Biochemist: This site on the DUF6318 domain-containing protein from Micrococcaceae mixes charged helical residues with strands offering backbone groups and nonpolar patches. How does a nanobody cover it without burying polar groups unpaired?

The target is: MPKLAKEHNEEGAIAFVKYYFDVMNYSLETYSVDDLIAITNRTCRICGDNFIDPIQSHAKKKYWQVDGEYRTNVYGVKLTSDDEALVEFGTRTDEVAVYSAPALEVANSPARKKEALGIATLQWDKAWMMSQVDFSK

The starting nanobody is: EVQLVESGGGLVQAGESLRLSCAASGSDFEIGSVGWYRQPPGKQREGVAAILRIGFEYYAESVKGRFAISKANAKNTVYLQMNSLRPEDTAVYYCKVLLGERLYWGQGTQVTVSS

Modelled complex:
Amino acid sequence: MPKLAKEHNEEGAIAFVKYYFDVMNYSLETYSVDDLIAITNRTCRICGDNFIDPIQSHAKKKYWQVDGEYRTNVYGVKLTSDDEALVEFGTRTDEVAVYSAPALEVANSPARKKEALGIATLQWDKAWMMSQVDFSK
Amino acid sequence: EVQLVESGGGLVQAGESLRLSCAASGSDFEIGSVGWYRQPPGKQREGVAAILRIGFEYYAESVKGRFAISKANAKNTVYLQMNSLRPEDTAVYYCKVLLGERLYWGQGTQVTVSS
């Protein structure tokens, strides 16, 4: 985790959200979710349902993906209490293909051309943790 | 080079109003979220008001109903309207603005409220 992301302030909250998606990209490439779980509170249902669980499912089936990297921008930050921050962000995802064997594609998702906007809720307990993610529809 | 210039401070009597401005220059980025902070004499800097890009507003309890934050994106400028001023509002006021994923501080503007 970058030094800036360890700061208990708005600058740290911004850096943590950027880092969270860097760890996501590492997990997508390696199929190891340990680092992602370590920075995610159990309260984040979307983190489990949309990020962690799919990676674990592919790992269990011995599937792998090509591309699908998240690219993330931050648009706002607010410490709402001593221990909570809101971070406004947007993400884009490259096209992704999922394989079960060389040249045997089992799934594909097109690149998202339009940025998906979301709000991250962070909680501080000796470090920032992802507590909730909400995407706008 | 990014610069934030606060203006609109000064000396006023209790019950009067002031409007602070914070103008951003030297950046191609639009303003994201904005915060106003103040440092009273002999005290630590404290948050006063904030506005998120989606429009959510936050206020310190001591200023709720008296202060209003706003921004004019076309001018890269943020405002703090301060009504019904009290002597305890005396402080140096700072804006803090998100530009291009970095937070920048203004230089500060003095507000003094006399009885």
């Amino acid at each position: 985790m970058p030094k800036l992301a360890k700061e208990h302030n708005e600058e740290g909250a911004i850096a943590f959200v950027k880092y969270y998606f860097d760890v996501m990209n590492y997990s997508l490439e390696t199929y190891s979710v340990d680092d992602l779980i370590a920075i995610t509170n159990r309260t984040c249902r979307i983190c489990g349902d949309n990020f962690i669980d799919p990676i674990q499912s592919h790992a269990k089936k011995k599937y792998w993906q090509v591309d699908g990297e998240y690219r993330t921008n931050v648009y706002g930050v607010k410490l709402t209490s001593d221990d909570e921050a809101l971070v406004e962000f947007g993400t884009r995802t490259d096209e992704v293909a999922v394989y079960s064997a060389p040249a045997l594609e089992v799934a594909n998702s097109p690149a998202r051309k339009k940025e998906a906007l979301g709000i991250a809720t962070l909680q501080w307990d000796k470090a920032w943790m992802m507590s909730q993610v909400d995407f706008s529809k | 080079e990014v610069q934030l210039v606060e203006s609109g401070g000064g000396l006023v009597q209790a019950g009067e109003s002031l409007r602070l401005s914070c103008a951003a220059s030297g950046s191609d980025f639009e303003i994201g979220s904005v915060g106003w902070y103040r440092q009273p004499p002999g005290k630590q800097r404290e948050g006063v008001a904030a506005i998120l890009r989606i429009g959510f507003e936050y206020y310190a309890e001591s200023v709720k109903g008296r202060f209003a934050i706003s921004k004019a994106n076309a001018k890269n400028t943020v405002y703090l309207q301060m009504n019904s001023l009290r002597p305890e509002d005396t402080a140096v006021y700072y804006c803090k603005v998100l530009l291009g994923e970095r937070l920048y501080w203004g230089q500060g503007t003095q507000v003094t409220v006399s009885s």

Structural biologist: We can compare mutants with the running best, numbering each chain sequentially rather than by an antibody scheme. All structures and outcomes here are computed, not measured.

Biochemist: What does L52F+R53I+E101F do? In CDR2, L52 touches the target's E88, while R53 lies against Y75 and hydrogen-bonds to E88 through its backbone. In CDR3, E101 forms a salt bridge with the target's K18, touches N73 and V74, and hydrogen-bonds to the V74 backbone.

Structural biologist: Predicted affinity is far lower, and no reliable pose emerges. Losing the salt bridge may matter, but the replacements cannot be separated.

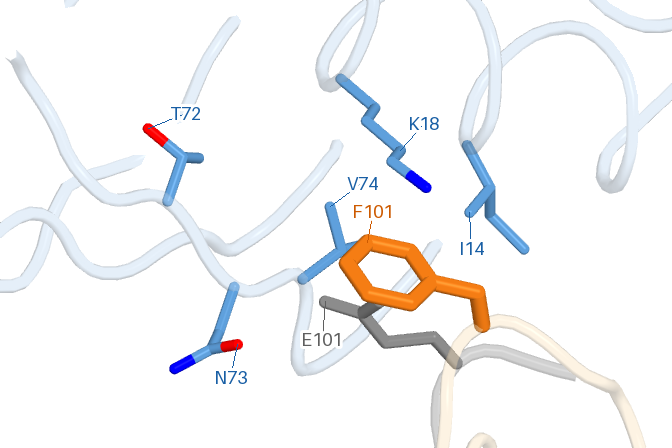
E101F near the target's K18, N73 and V74, with the old side chain gray, the new one orange and target residues blue. These views use one predicted model apiece and draw its polar contacts as dashes; some don't hold up in repeat predictions, and the text doesn't count them.

Biochemist: And L52F+Y58S+L98F? Besides L52 on E88, this changes CDR2's Y58, on the target's K78 and T80, and CDR3's L98, on its V74, Y75 and G76.

Structural biologist: That is computed to be strongly unfavorable. Without a dependable model of the complex, I cannot single out a cause.

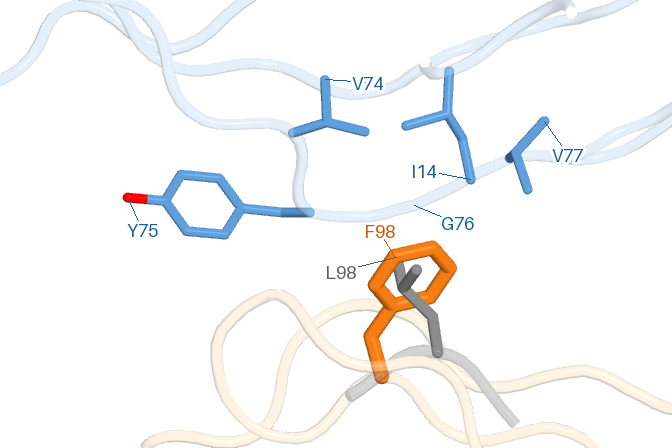
L98F beside target residues V74, Y75 and G76.

Biochemist: What about E101Y alone, replacing the partner of the target's K18?

Structural biologist: Predicted affinity is much lower, with no convincing placement. Tyrosine can hydrogen-bond, but this position probably needs a negative charge.

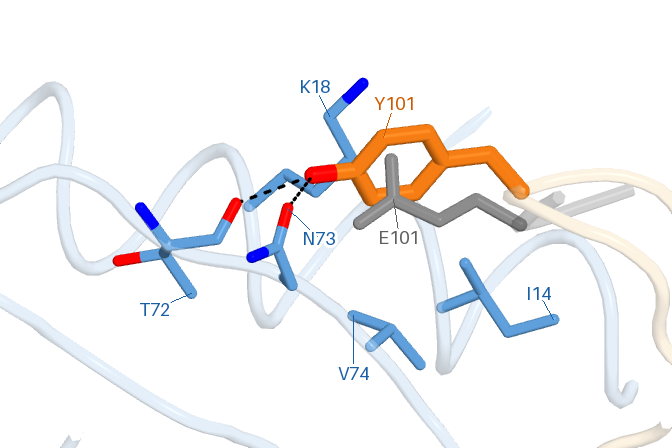
E101Y with the target's K18, N73 and V74.

Biochemist: Y58F removes the hydroxyl from the ring against the target's K78 and T80.

Structural biologist: It is computed to be favorable and becomes the running best. Phenylalanine keeps both contacts. Perhaps the ring suits lysine's hydrocarbon stretch, while the hydroxyl shed water for little return.

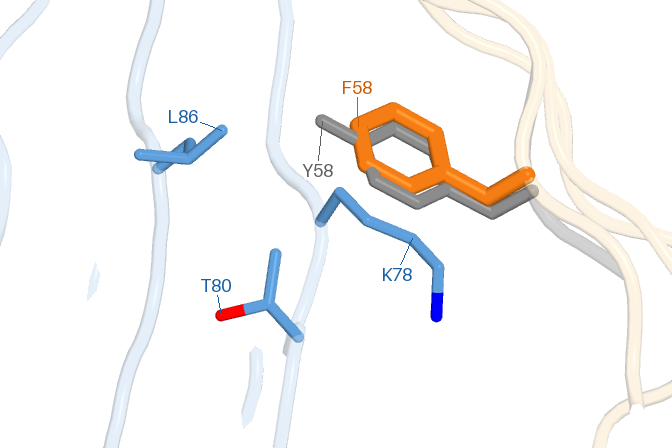
Y58F beside target residues K78, T80 and L86.

Biochemist: How does G32L+A50S+I54F compare? CDR1's G32 grazes the target's Y75. In CDR2, A50 touches K78, and I54 meets E88 through packing and a backbone hydrogen bond.

Structural biologist: Predicted affinity is essentially unchanged, so none is kept. L32 rests on Y75, S50 hydrogen-bonds to K78, and F54 additionally reaches the target's Y75, L117 and I119. However, the binder's S33 loses its contacts with the Y75–V77 strand. Gains and losses may cancel.

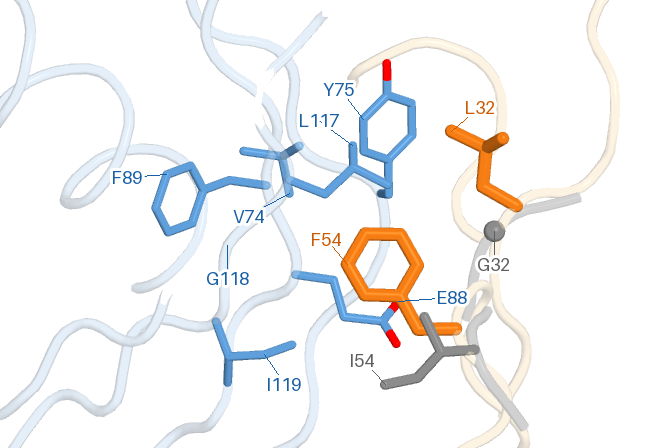
I54F and G32L near the target's Y75, E88, L117 and I119.

Biochemist: F29Y changes a CDR1 residue with no persistent target contact.

Structural biologist: It is computed to be neutral and is dropped. Tyrosine finds no partner either. Elsewhere, framework Y37 loses a hydrogen bond to the target's E10, and CDR3's K96 a salt bridge to its E11, apparently at little cost.

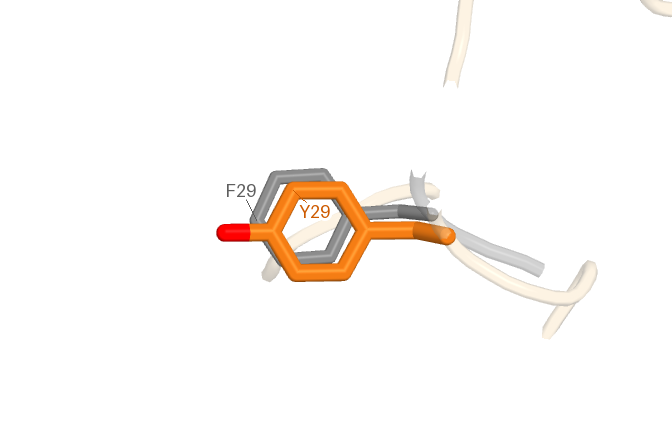
F29Y, with no target residue close enough to draw.

Biochemist: What if R53, lying on the target's Y75, undergoes R53Y?

Structural biologist: With predicted affinity about level, the running best stands. Tyrosine preserves the Y75 packing and the backbone bond to E88, suggesting the positive charge is dispensable. The same Y37 and K96 links vanish, as does I54's packing on E88.

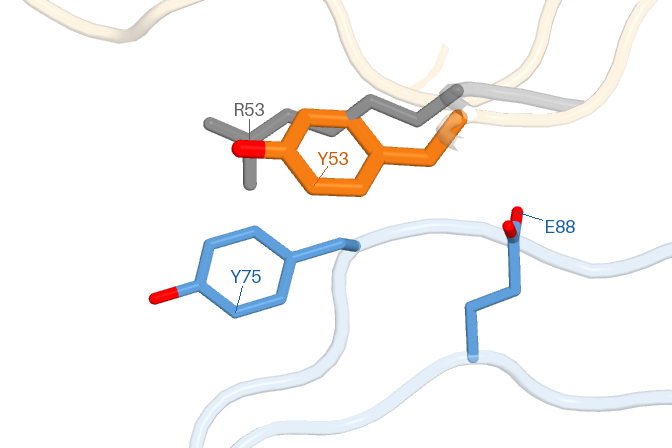
R53Y with target residues Y75 and E88.

Biochemist: E101H puts an imidazole where glutamate pairs with the target's K18.

Structural biologist: This replacement is computed to be highly unfavorable. Histidine hydrogen-bonds to N73 and the V74 backbone but leaves K18, and those Y37 and K96 links go too. Hydrogen bonds seemingly cannot replace the charge pair.

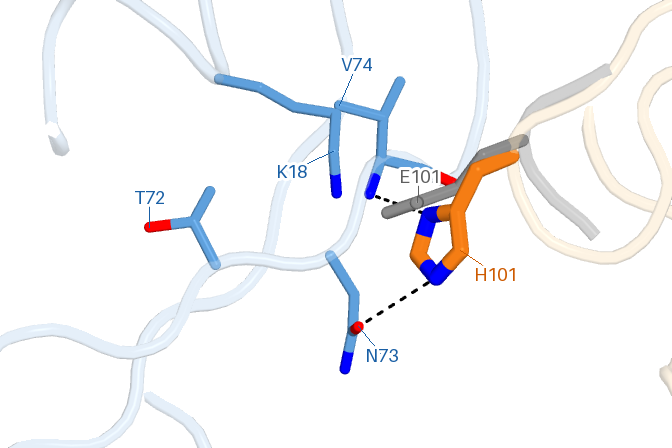
E101H near the target's K18, N73 and V74.

Biochemist: And R53L, placing leucine where arginine meets the target's Y75?

Structural biologist: Predicted affinity is lower. Leucine keeps the Y75 and E88 contacts, and the Y37 and K96 losses also occur in neutral mutants, so contacts don't explain it. Possibly the flat groups of arginine and tyrosine suit Y75 better.

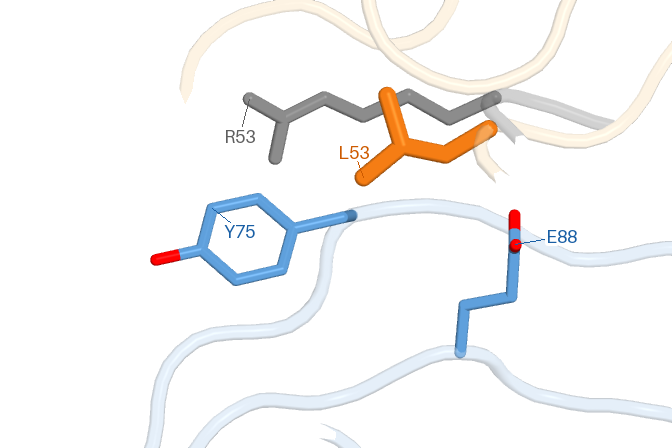
R53L beside target residues Y75 and E88.

Biochemist: Consider E30P+R53Y+F56R. CDR1's E30 has no lasting contact, R53 sits on the target's Y75, and CDR2's F56 brushes its I119.

Structural biologist: Together they give higher predicted affinity, and all three join Y58F in the running best. P30 makes no steady contact, Y53 keeps arginine's contacts, R56 skims the target's L86, and the Y37–E10 and K96–E11 links disappear. Proline might stiffen the loop, or the added positive charge might suit nearby acids, but neither idea is isolated.

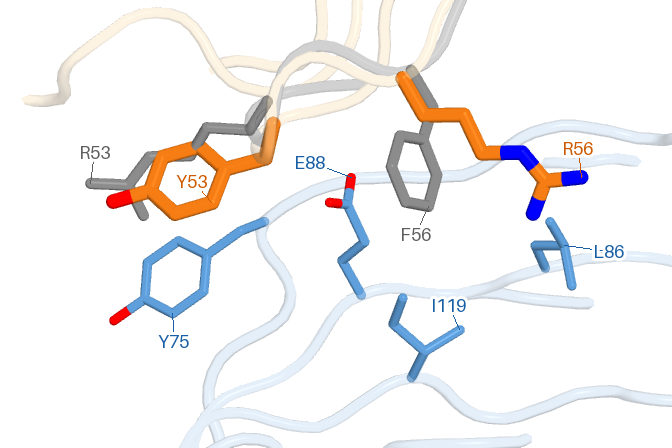
R53Y and F56R with the target's Y75, L86, E88 and I119.

Biochemist: Does E57T matter, at a CDR2 position without a stable contact?

Structural biologist: Predicted affinity hardly moves, and E57 stays. Threonine doesn't engage the target either.

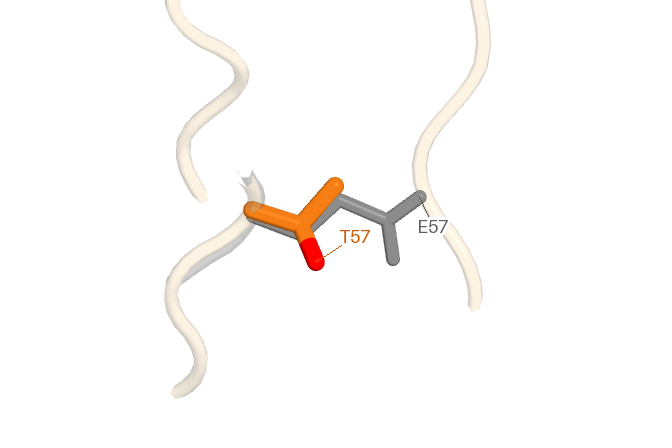
E57T, with no target residue near enough to show.

Biochemist: G32L+A50T+F58I changes the glycine grazing the target's Y75, the alanine on K78, and the ring on K78 and T80.

Structural biologist: The combination is computed to be markedly unfavorable. L32 meets Y75 and T50 hydrogen-bonds to K78, but I58 scarcely reaches K78 and leaves T80. S33 again loses its strand contacts. These losses plausibly add up.

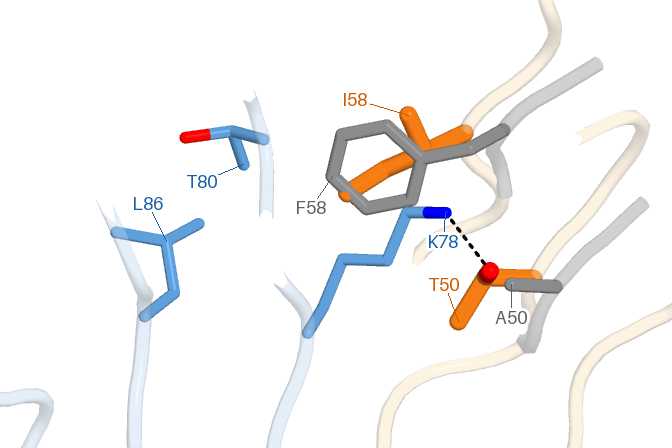
F58I and A50T near target residues K78, T80 and L86.

Biochemist: What about S33H? This CDR1 serine pairs backbone to backbone with the target's Y75, touches G76 and hydrogen-bonds to the V77 backbone.

Structural biologist: Far lower predicted affinity results, with no trustworthy pose. Histidine is probably too bulky to sit so close to the strand.

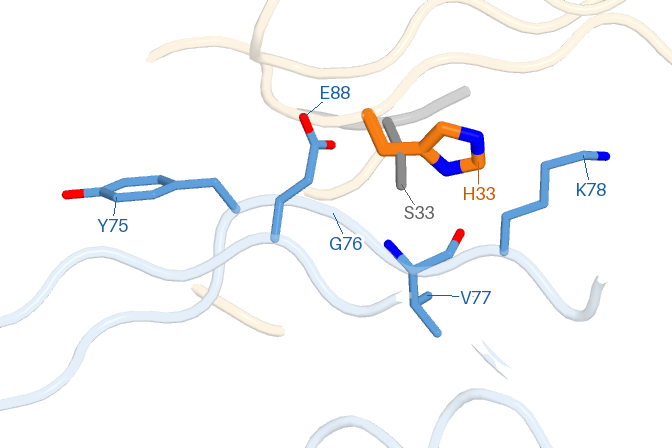
S33H with the target's Y75, G76 and V77.

Biochemist: G32N adds a side chain next door, where glycine just brushes the target's Y75.

Structural biologist: It is computed to be unfavorable. Asparagine packs on Y75 and the Y37 and K96 links return, yet S33 loses its hold. Every mutant replacing G32 shares that loss, suggesting glycine lets the loop lie against the strand.

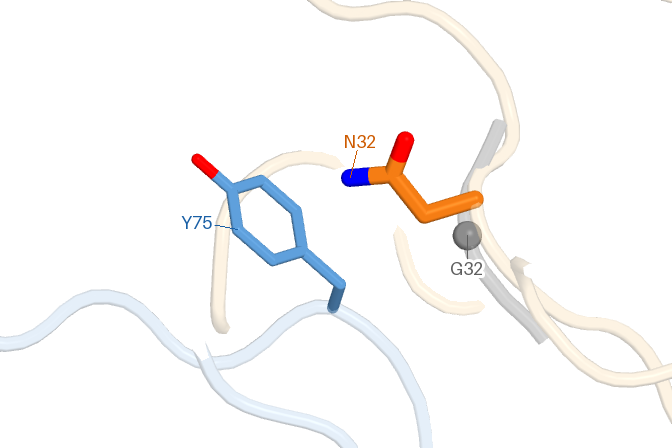
G32N beside the target's Y75.

Biochemist: And Y53R+I54F+R56L? Y53 lies on the target's Y75, both it and I54 make backbone bonds to E88, and R56 skims L86.

Structural biologist: Predicted affinity is similar, leaving the running best in place. R53 preserves tyrosine's contacts, F54 packs on the target's Y75, E88, L117 and I119, and L56 grazes L86 and I119. The binder's L52 also reaches K78. The contacts don't reveal why this extra packing brings no net gain.

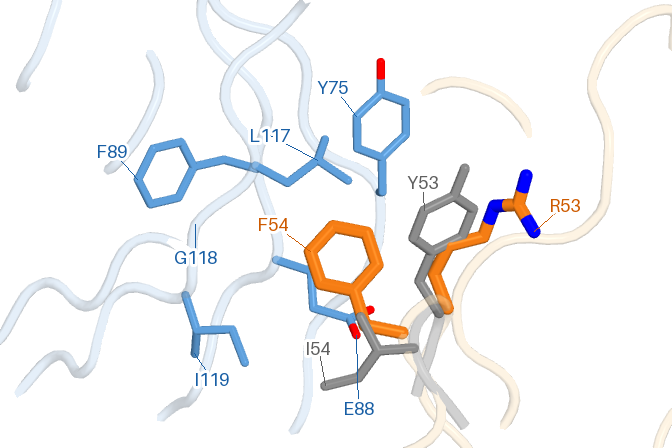
I54F and Y53R near the target's Y75, E88, L117 and I119.

Biochemist: L103K changes the CDR3 leucine touching the target's E10, E11, I14 and V77.

Structural biologist: Predicted affinity is sharply lower, and no credible pose forms. Despite the glutamates, I14 and V77 probably call for a nonpolar partner.

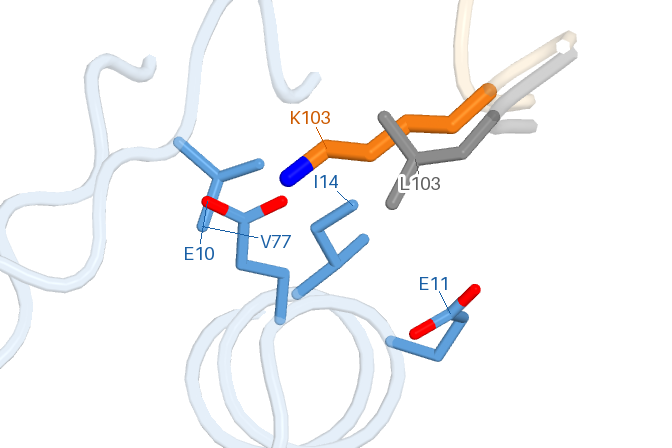
L103K laid onto the earlier design's pose, with target residues E10, E11, I14 and V77.

Biochemist: Which design comes out best?

Structural biologist: E30P+R53Y+F56R+Y58F, with higher predicted affinity than the start, though confidence in its interface is only moderate.

Its sequence is: EVQLVESGGGLVQAGESLRLSCAASGSDFPIGSVGWYRQPPGKQREGVAAILYIGREFYAESVKGRFAISKANAKNTVYLQMNSLRPEDTAVYYCKVLLGERLYWGQGTQVTVSS

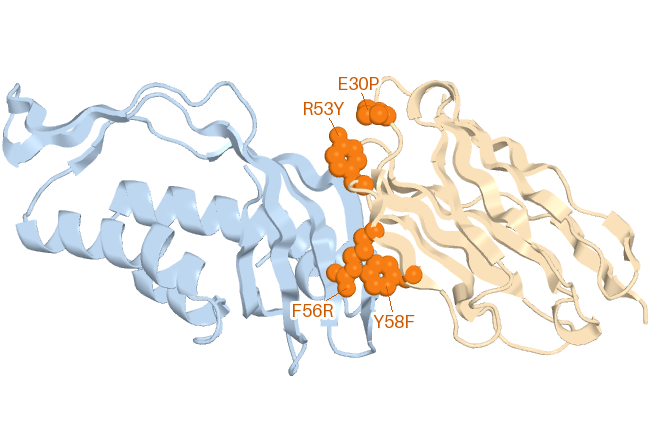
The final complex, with the target pale blue, the binder pale orange and side chains differing from the start as orange spheres.

Biochemist: So what does this target want?

Structural biologist: The predictions favor glycine at binder position 32 and a small serine at 33 against the Y75–V77 strand, glutamate at 101 for K18, and leucine at 103 over I14 and V77. They prefer phenylalanine at 58 against K78 and T80, and tyrosine or arginine at 53 on Y75, with P30 and R56 supported only as a set with Y53. The binder's L98 on the strand and K96 paired with E10 also contribute contacts, though neither is varied alone. They disfavor bulk at 32 or 33, rings replacing the acid at 101, leucine at 53, and lysine at 103.